# Side-chain replacements in a minibinder against a phage tail assembly protein

The target was a phage tail assembly protein: MANEVSGAAGATSTSRVFELERPFEYRGARYHSLTAREPKVRDLREFLKNVDRDSIAAMEKVLSNLTEVDEKIIAEMSIPDFAVMKKWFEGFLKPMISDSED

The starting design was a minibinder of 81 residues: MNMREILKLLLRLARALLAELSDMAANGAGVSDESRQAFRDVTEIVGAGEKESRVDQPLLQKVVAAFRQILAAVEETEAAN

Co-folded model of the target and the binder:
């Protein structure tokens, strides 16, 4: 049996399951989906305090916290899969800036 | 998100943290000299950032540093009180 890590959150929670277009392996575990809880204000603060240095690393850190997998595991994601999760997270930031205007 | 959107969010949150620290002090919390200096410095930086029409990396870096300063000041004050 392959070692697989799947999201556990169901459709009835505020969590979201991300099915990976390109599953990957890290240290003997296979990742075919990730489950992320909905961000809280604390998660936004953590992202913002590091966004000026290495924005990719800041995103990896926040996604690591939301999915409960190590940053090193997040770093192994394909770019398209990472981009899907990044867009989802950013969707929580935009309402805090404006109602619908960029 | 583009840099302007990130900066707007940072300025709003920094302003909220400044208000939080001020409110804690008004309610009798002990605020360290370092945190009081951070309040003054961040107030100036946030005010300048709100007036700036051009957004670039140096401005973003300055505002993020200010955000980290005021966030740390609030956390320190909460922990001590």
């Amino acid at each position: 049996m392959a070692n697989e890590v799947s999201g556990a959150a169901g459709a009835t929670s505020t969590s979201r399951v991300f099915e990976l277009e390109r599953p990957f392996e890290y240290r003997g575990a296979r990742y075919h989906s990730l489950t992320a809880r909905e961000p809280k204000v604390r998660d936004l603060r953590e992202f913002l305090k590091n966004v000026d240095r290495d924005s990719i690393a800041a995103m990896e850190k926040v996604l690591s916290n939301l999915t409960e997998v190590d940053e090193k595991i997040i770093a192994e994601m394909s770019i398209p899969d990472f981009a899907v999760m990044k867009k989802w997270f950013e969707g929580f930031l935009k309402p805090m800036i404006s109602d619908s205007e960029d | 998100m583009n840099m302007r959107e990130i900066l707007k969010l940072l300025l709003r949150l920094a302003r909220a943290l400044l208000a939080e620290l001020s409110d804690m002090a008004a309610n009798g919390a002990g605020v360290s000299d370092e945190s009081r200096q951070a309040f003054r410095d961040v107030t100036e930086i946030v005010g300048a950032g709100e007036k700036e029409s051009r957004v670039d990396q140096p401005l973003l870096q300055k505002v993020v540093a200010a955000f980290r300063q005021i966030l740390a000041a609030v956390e320190e004050t909460e922990a001590a009180n």

The site was mostly helical. One stretch of the target presented hydrophobic Leu44, Phe47, Leu48 and Val51 among charged Arg45, Lys49, Asp52 and Arg53. Another offered Leu93, Met96 and Ile97 beside Glu90 and Lys94. The binder met this surface with its N-terminus and helices 1 and 3.

All structures and binding outcomes here were predictions, with no experimental measurements behind them. Each design made one replacement in the best design so far, called the reference, and was compared with it.

## Ile6 to Leu

Ile6, in the binder's helix 1, rested against the target's Val51. Replacing it with leucine left predicted binding about the same, and the starting design remained the reference. Leu6 touched the same valine, suggesting that this hydrophobic contact could accept either branching pattern.

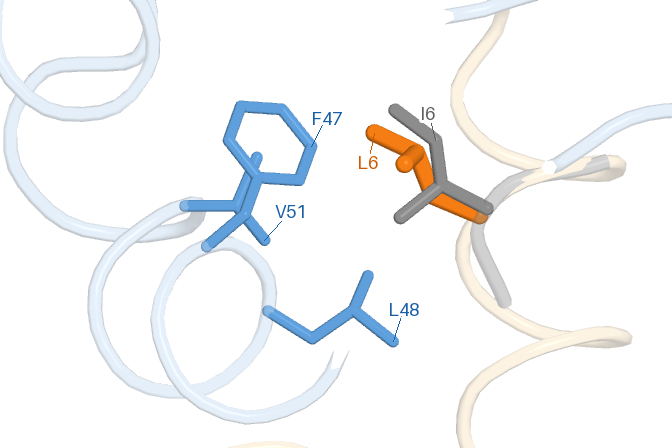
Ile6 to Leu, with the old side chain in gray, the new one in orange and the target's Phe47, Leu48 and Val51 in blue. These views use one predicted model apiece and draw its polar contacts as dashes; the text counts only contacts that most of the models share.

## Glu5 to Ala

The binder's Glu5, which lay against the target's Ile97, was shortened to alanine. The modelled interaction got weaker, so glutamate stayed. The variant could not be placed reliably on the target, leaving no contacts to interpret. Losing a negative charge near the target's Lys94 may have mattered.

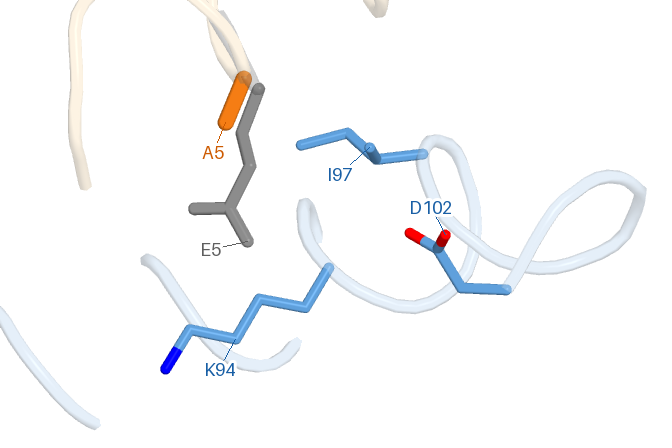
Glu5 to Ala, shown with the target's Lys94, Ile97 and Asp102.

## Met1 to Leu

Leucine replaced Met1 in the binder's N-terminal loop. The methionine had touched the target's Glu90, Leu93 and Ile97, and its backbone had hydrogen-bonded to Glu90. This design was a better predicted binder and became the reference.

Leu1 still met Glu90 and Leu93, but exchanged Ile97 for the target's Lys94 and lost the hydrogen bond. A branched, less flexible side chain may have fitted this helix well enough to outweigh that loss.

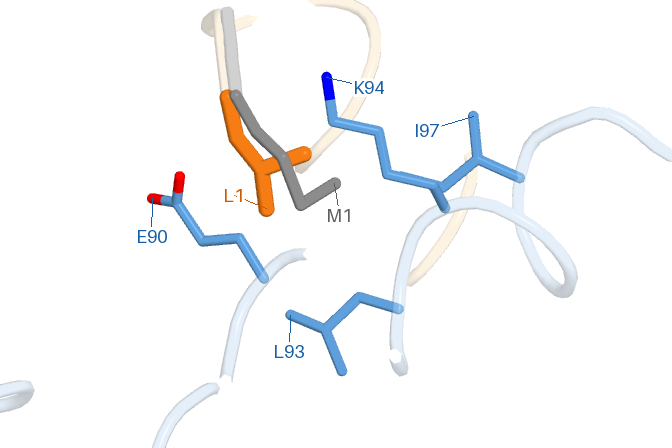
Met1 to Leu beside the target's Glu90, Leu93, Lys94 and Ile97.

## Leu13 to Glu

In the reference, Leu13 of binder helix 1 contacted the target's Leu44 and Met96. With glutamate in its place, predicted binding was much stronger, and the replacement was carried forward alongside Leu1.

Glu13 lay against the target's Leu44 and Leu48 and formed a salt bridge with its Arg45. Glutamate probably suited this mixed patch because its methylene groups could cover the leucines while its carboxylate reached the arginine. Other new contacts may have contributed: binder Glu5 formed a salt bridge with target Lys94, and binder Leu17 met Arg45.

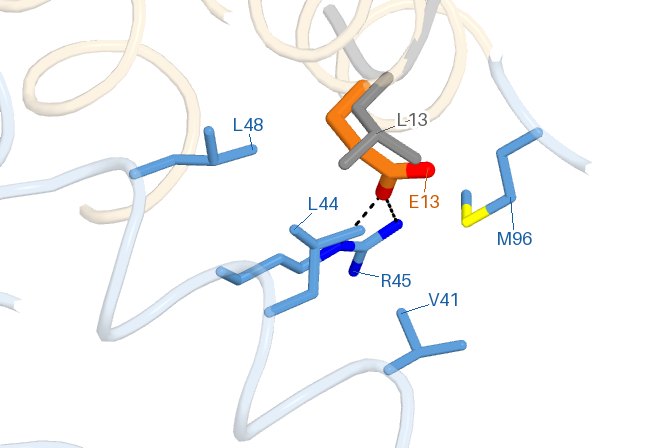
Leu13 to Glu among the target's Val41, Leu44, Arg45, Leu48 and Met96.

## Phe67 to Gln

Phe67, in binder helix 3, lay across the target's Arg45, Leu48 and Lys49. Its replacement with glutamine was predicted to weaken binding greatly and was not kept. No dependable bound arrangement emerged. Presumably a flexible amide could not substitute for a flat ring against the leucine and the hydrocarbon stems of the two basic residues.

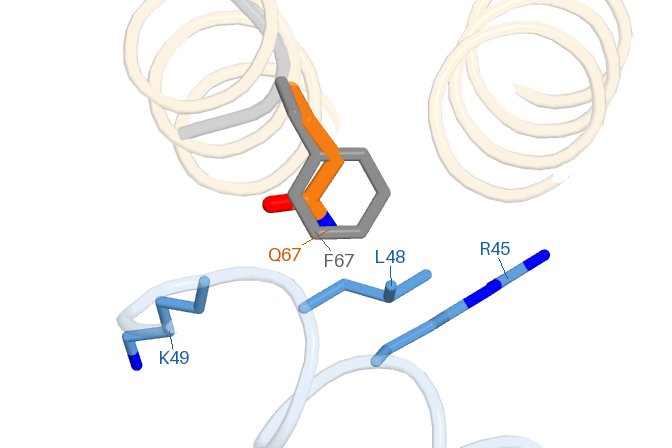
Phe67 to Gln, overlaid on the earlier design's pose, with the target's Arg45, Leu48 and Lys49.

## Gln61 to Arg

Arginine was substituted for Gln61, which touched the target's Asp52 from binder helix 3. The modelled interaction was about as strong as before, and the reference stood. Arg61 touched Asp52 without forming a salt bridge, while the bridge between binder Glu5 and target Lys94 disappeared. Simply bringing opposite charges close was apparently not enough.

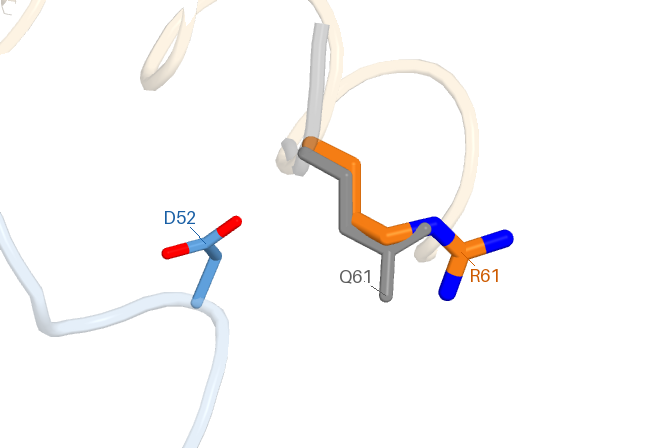
Gln61 to Arg next to the target's Asp52.

## Phe67 to Trp

The binder's Phe67, seated on the target's Arg45, Leu48 and Lys49, was changed to tryptophan. The result was a much poorer predicted binder, and phenylalanine was retained.

Trp67 reached the same residues, but binder Leu9 lost contact with Leu48 and binder Leu17 with Arg45. The larger double ring may have disturbed the seating of helix 1, an example of how a replacement can preserve its own contacts at the expense of others.

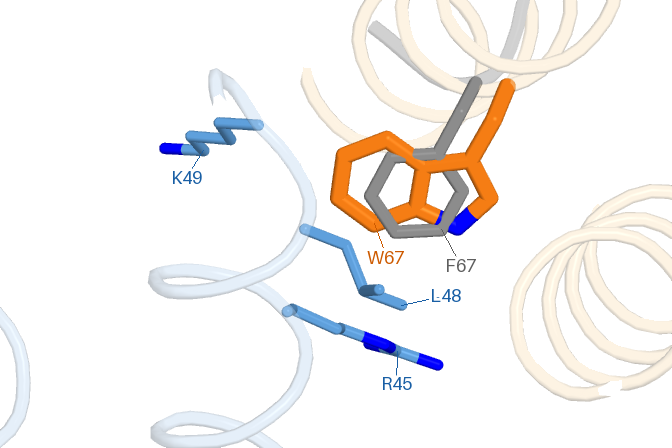
Phe67 to Trp with the target's Arg45, Leu48 and Lys49.

## Phe67 to Asp

This design put aspartate where the binder's Phe67 had met the target's Leu48 and positively charged Arg45 and Lys49. Predicted binding was far weaker, and the design was set aside. Its position on the target was uncertain, but any charge attraction probably failed to repay the loss of the ring and the cost of removing water from a carboxylate.

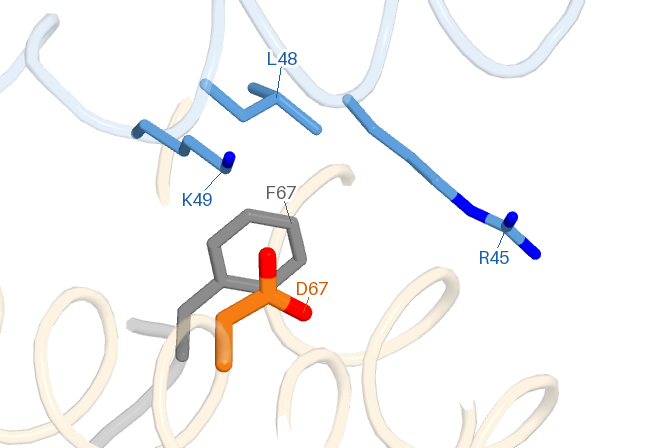
Phe67 to Asp with the target's Arg45, Leu48 and Lys49.

## Leu10 to Tyr

Leu10 of binder helix 1, which leaned on the target's Leu48, became tyrosine. The modelled interaction got weaker, so leucine stayed.

Tyr10 touched the target's Leu48, Val51 and Asp52, hydrogen-bonding to Asp52 and the Leu48 backbone. Meanwhile, the binder's Leu9 parted from Leu48, its Gln57 lost a hydrogen bond to the Asp52 backbone, and its Phe67 left the target's Arg45. Accommodating the ring seemed to cost more than the new bonds returned.

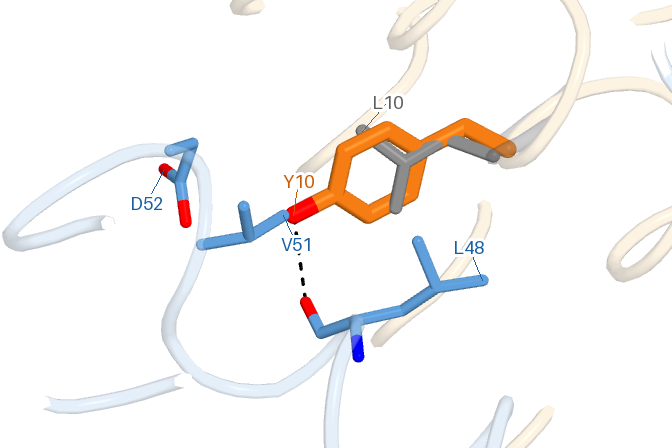
Leu10 to Tyr beside the target's Leu48, Val51 and Asp52.

## Glu5 to Trp

By this stage, the binder's Glu5 both touched the target's Ile97 and formed a salt bridge with its Lys94. Tryptophan here gave a poorer predicted binder and was not adopted. Trp5 contacted the target's Leu93 and Ile97, and binder Leu9 reached target Leu44, but the salt bridge was gone. Together with the alanine design, this suggested that negative charge mattered more here than hydrophobic area.

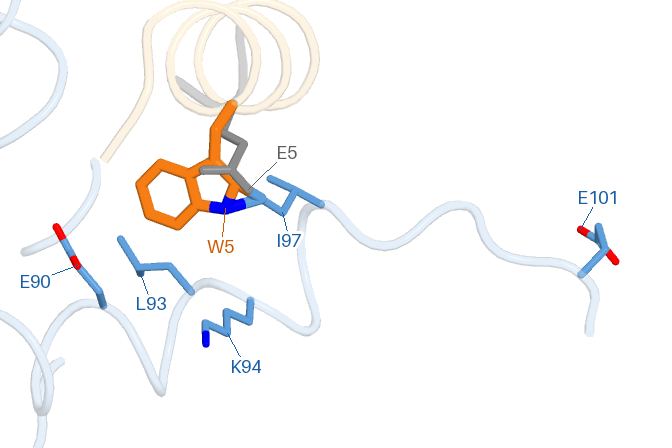
Glu5 to Trp among the target's Glu90, Leu93, Lys94, Ile97 and Glu101.

## Glu20 to Gln

Glu20, farther along binder helix 1, formed a salt bridge with the target's Arg45. Exchanging it for neutral glutamine made little difference to predicted binding, and the reference was unchanged. Gln20 only grazed the arginine. The bridge may have been dispensable because binder Glu13 already paired with Arg45.

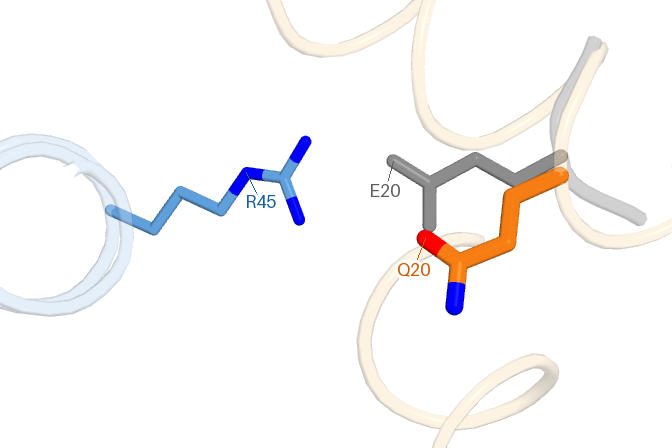
Glu20 to Gln near the target's Arg45.

## Val64 to Gly

Val64 of binder helix 3 sat against the target's Lys49 and Asp52, and glycine removed its side chain altogether. The modelled interaction got much stronger. This design, carrying Leu1, Glu13 and Gly64, became the reference.

Gly64 hardly reached Asp52, but binder Arg68 now rested on target Arg53, and binder Leu1 on target Phe47. Glycine usually destabilizes a helix, yet removing the branched valine may have let the two proteins settle together more comfortably.

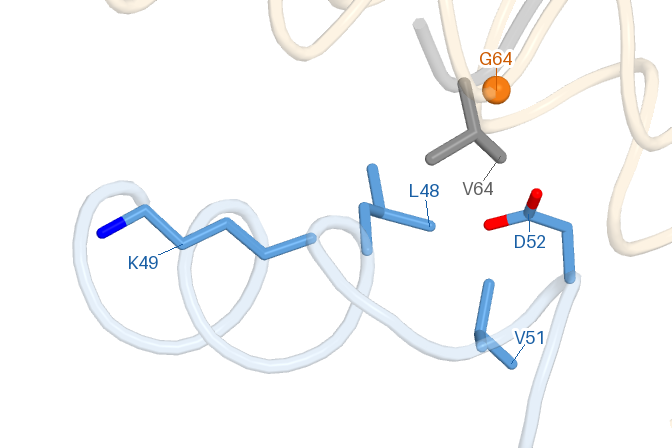
Val64 to Gly with the target's Leu48, Lys49, Val51 and Asp52.

## Gln57 to Lys

Lysine replaced Gln57, a residue of binder helix 3 that hydrogen-bonded to the backbone of the target's Asp52. Predicted binding held roughly steady, and glutamine was kept. Lys57 made an equivalent bond, although binder Leu1 lost touch with target Phe47. Either side chain could apparently serve as the donor.

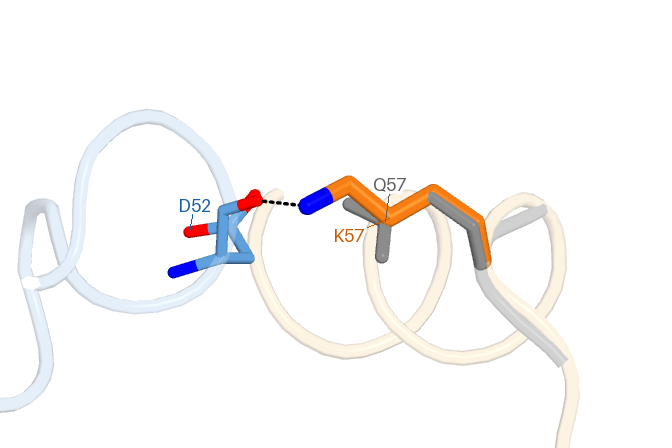
Gln57 to Lys beside the target's Asp52.

## Arg12 to Lys

Arg12 of binder helix 1 lay against the target's Met96 and hydrogen-bonded to its backbone. The lysine design was a comparable predicted binder and did not displace the reference. Lys12 preserved the packing without the hydrogen bond, which implied that the bond contributed little.

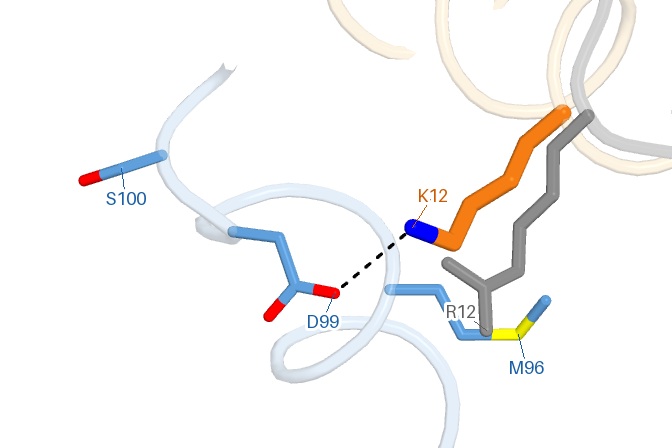
Arg12 to Lys with the target's Met96, Asp99 and Ser100.

## Arg12 to His

The binder's Arg12, with its packing and backbone hydrogen bond at the target's Met96, was next changed to histidine. The modelled interaction was neither clearly stronger nor weaker, so arginine remained. His12 also kept only the packing. Since histidine is shorter and usually neutral, neither length nor positive charge appeared essential here.

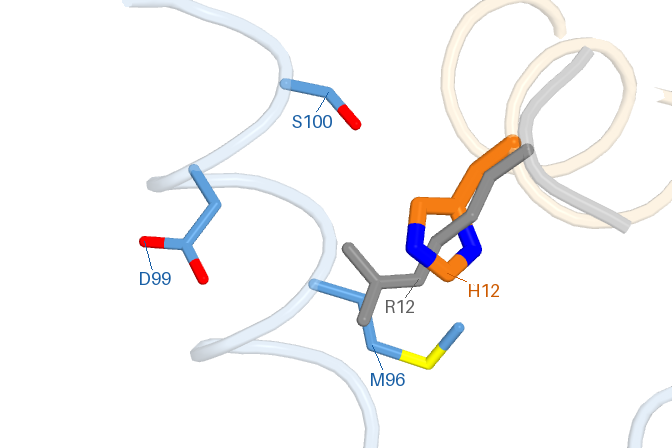
Arg12 to His with the target's Met96, Asp99 and Ser100.

## Phe67 to Tyr

Tyrosine added a hydroxyl to the binder's Phe67 ring, which covered the target's Arg45, Leu48 and Lys49. Predicted binding was essentially unchanged, and the reference kept phenylalanine.

Tyr67 held those contacts and hydrogen-bonded to the Arg45 backbone. Binder Lys8 gained contact with target Glu101, while binder Leu9 lost Leu48. Set beside glutamine, aspartate and tryptophan, this result pointed to a preference for a single six-membered aromatic ring.

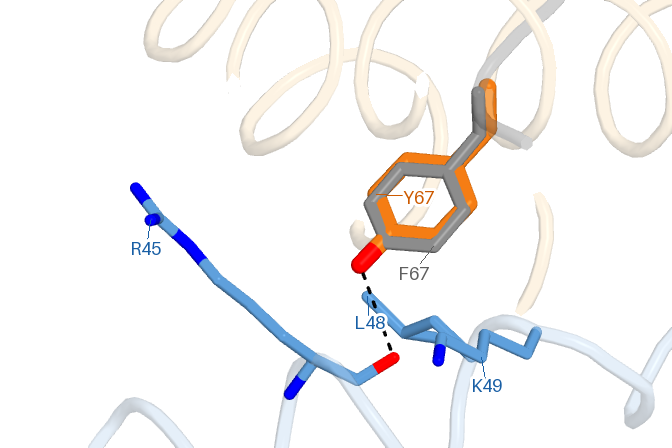
Phe67 to Tyr with the target's Arg45, Leu48 and Lys49.

## Leu9 to Pro

Leu9 of binder helix 1 spanned both stretches of the site, touching the target's Leu48, Leu93 and Ile97. Replacing it with proline was predicted to weaken binding sharply, and the design was dropped.

Pro9 met the target's Leu48, Met96 and Ile97 but not Leu93. Binder Glu5 lost its salt bridge to target Lys94, and binder Glu13 traded target Leu44 for Met96, though binder Lys8 gained a bridge to target Asp102. Proline lacks the backbone NH that a helix relies on, so it probably distorted this part of the binding face.

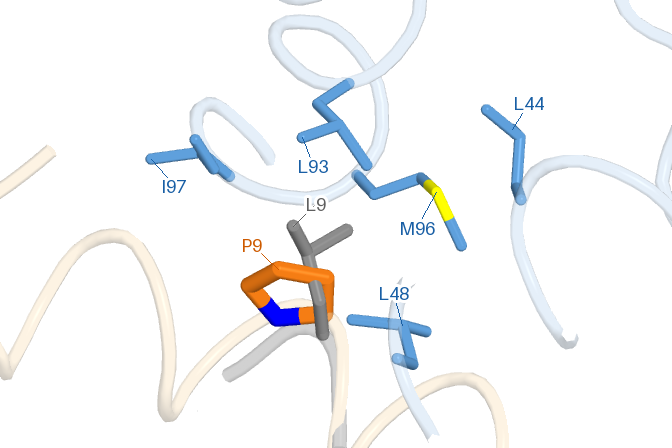
Leu9 to Pro among the target's Leu44, Leu48, Leu93, Met96 and Ile97.

## Gln69 to Arg

Gln69 of binder helix 3 had no lasting contact with the target. With arginine there, predicted binding stayed about level, and the reference stood. Arg69 found no consistent partner either, which likely explained the indifference.

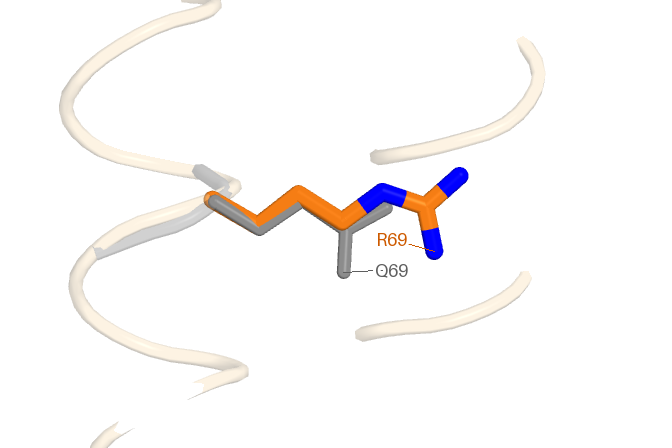
Gln69 to Arg, with no target residue near enough to be drawn.

## The final design and what the target wants

The best design combined Met1 to Leu, Leu13 to Glu and Val64 to Gly: LNMREILKLLLREARALLAELSDMAANGAGVSDESRQAFRDVTEIVGAGEKESRVDQPLLQKVGAAFRQILAAVEETEAAN

It was a far better predicted binder than the starting design, and its interface was modelled with confidence.

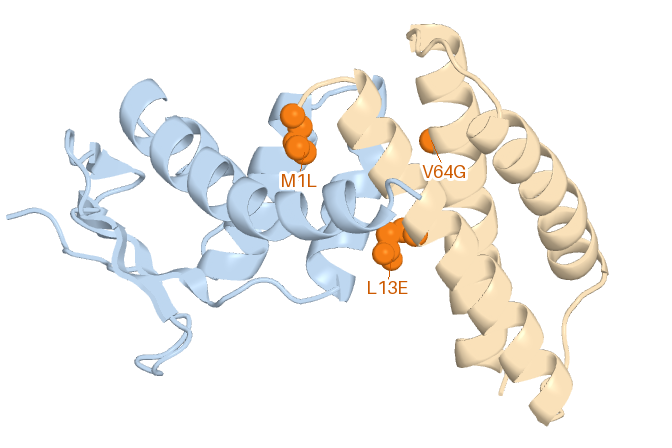
The whole final complex, with the target in pale blue, the binder in pale orange and the replacements at positions 1, 13 and 64 as orange spheres.

The predictions favored a hydrophobic center on the target's Leu48, supplied by the binder's Leu9 and Leu10 and by phenylalanine or tyrosine at position 67. Around it, they favored leucine at binder position 1, glutamates at 5 and 13 facing the target's Lys94 and Arg45, and glycine over valine at binder position 64, opposite the target's Asp52.

Binder positions 6, 12, 20, 57, 61 and 69 tolerated the replacements tried. The predictions argued against proline at 9, tyrosine at 10, giving up the glutamate at 5, and either tryptophan or a nonaromatic polar residue at 67. Overall, they suggested that this target rewarded a close fit and well-placed acidic groups more than added bulk or extra hydrogen bonds.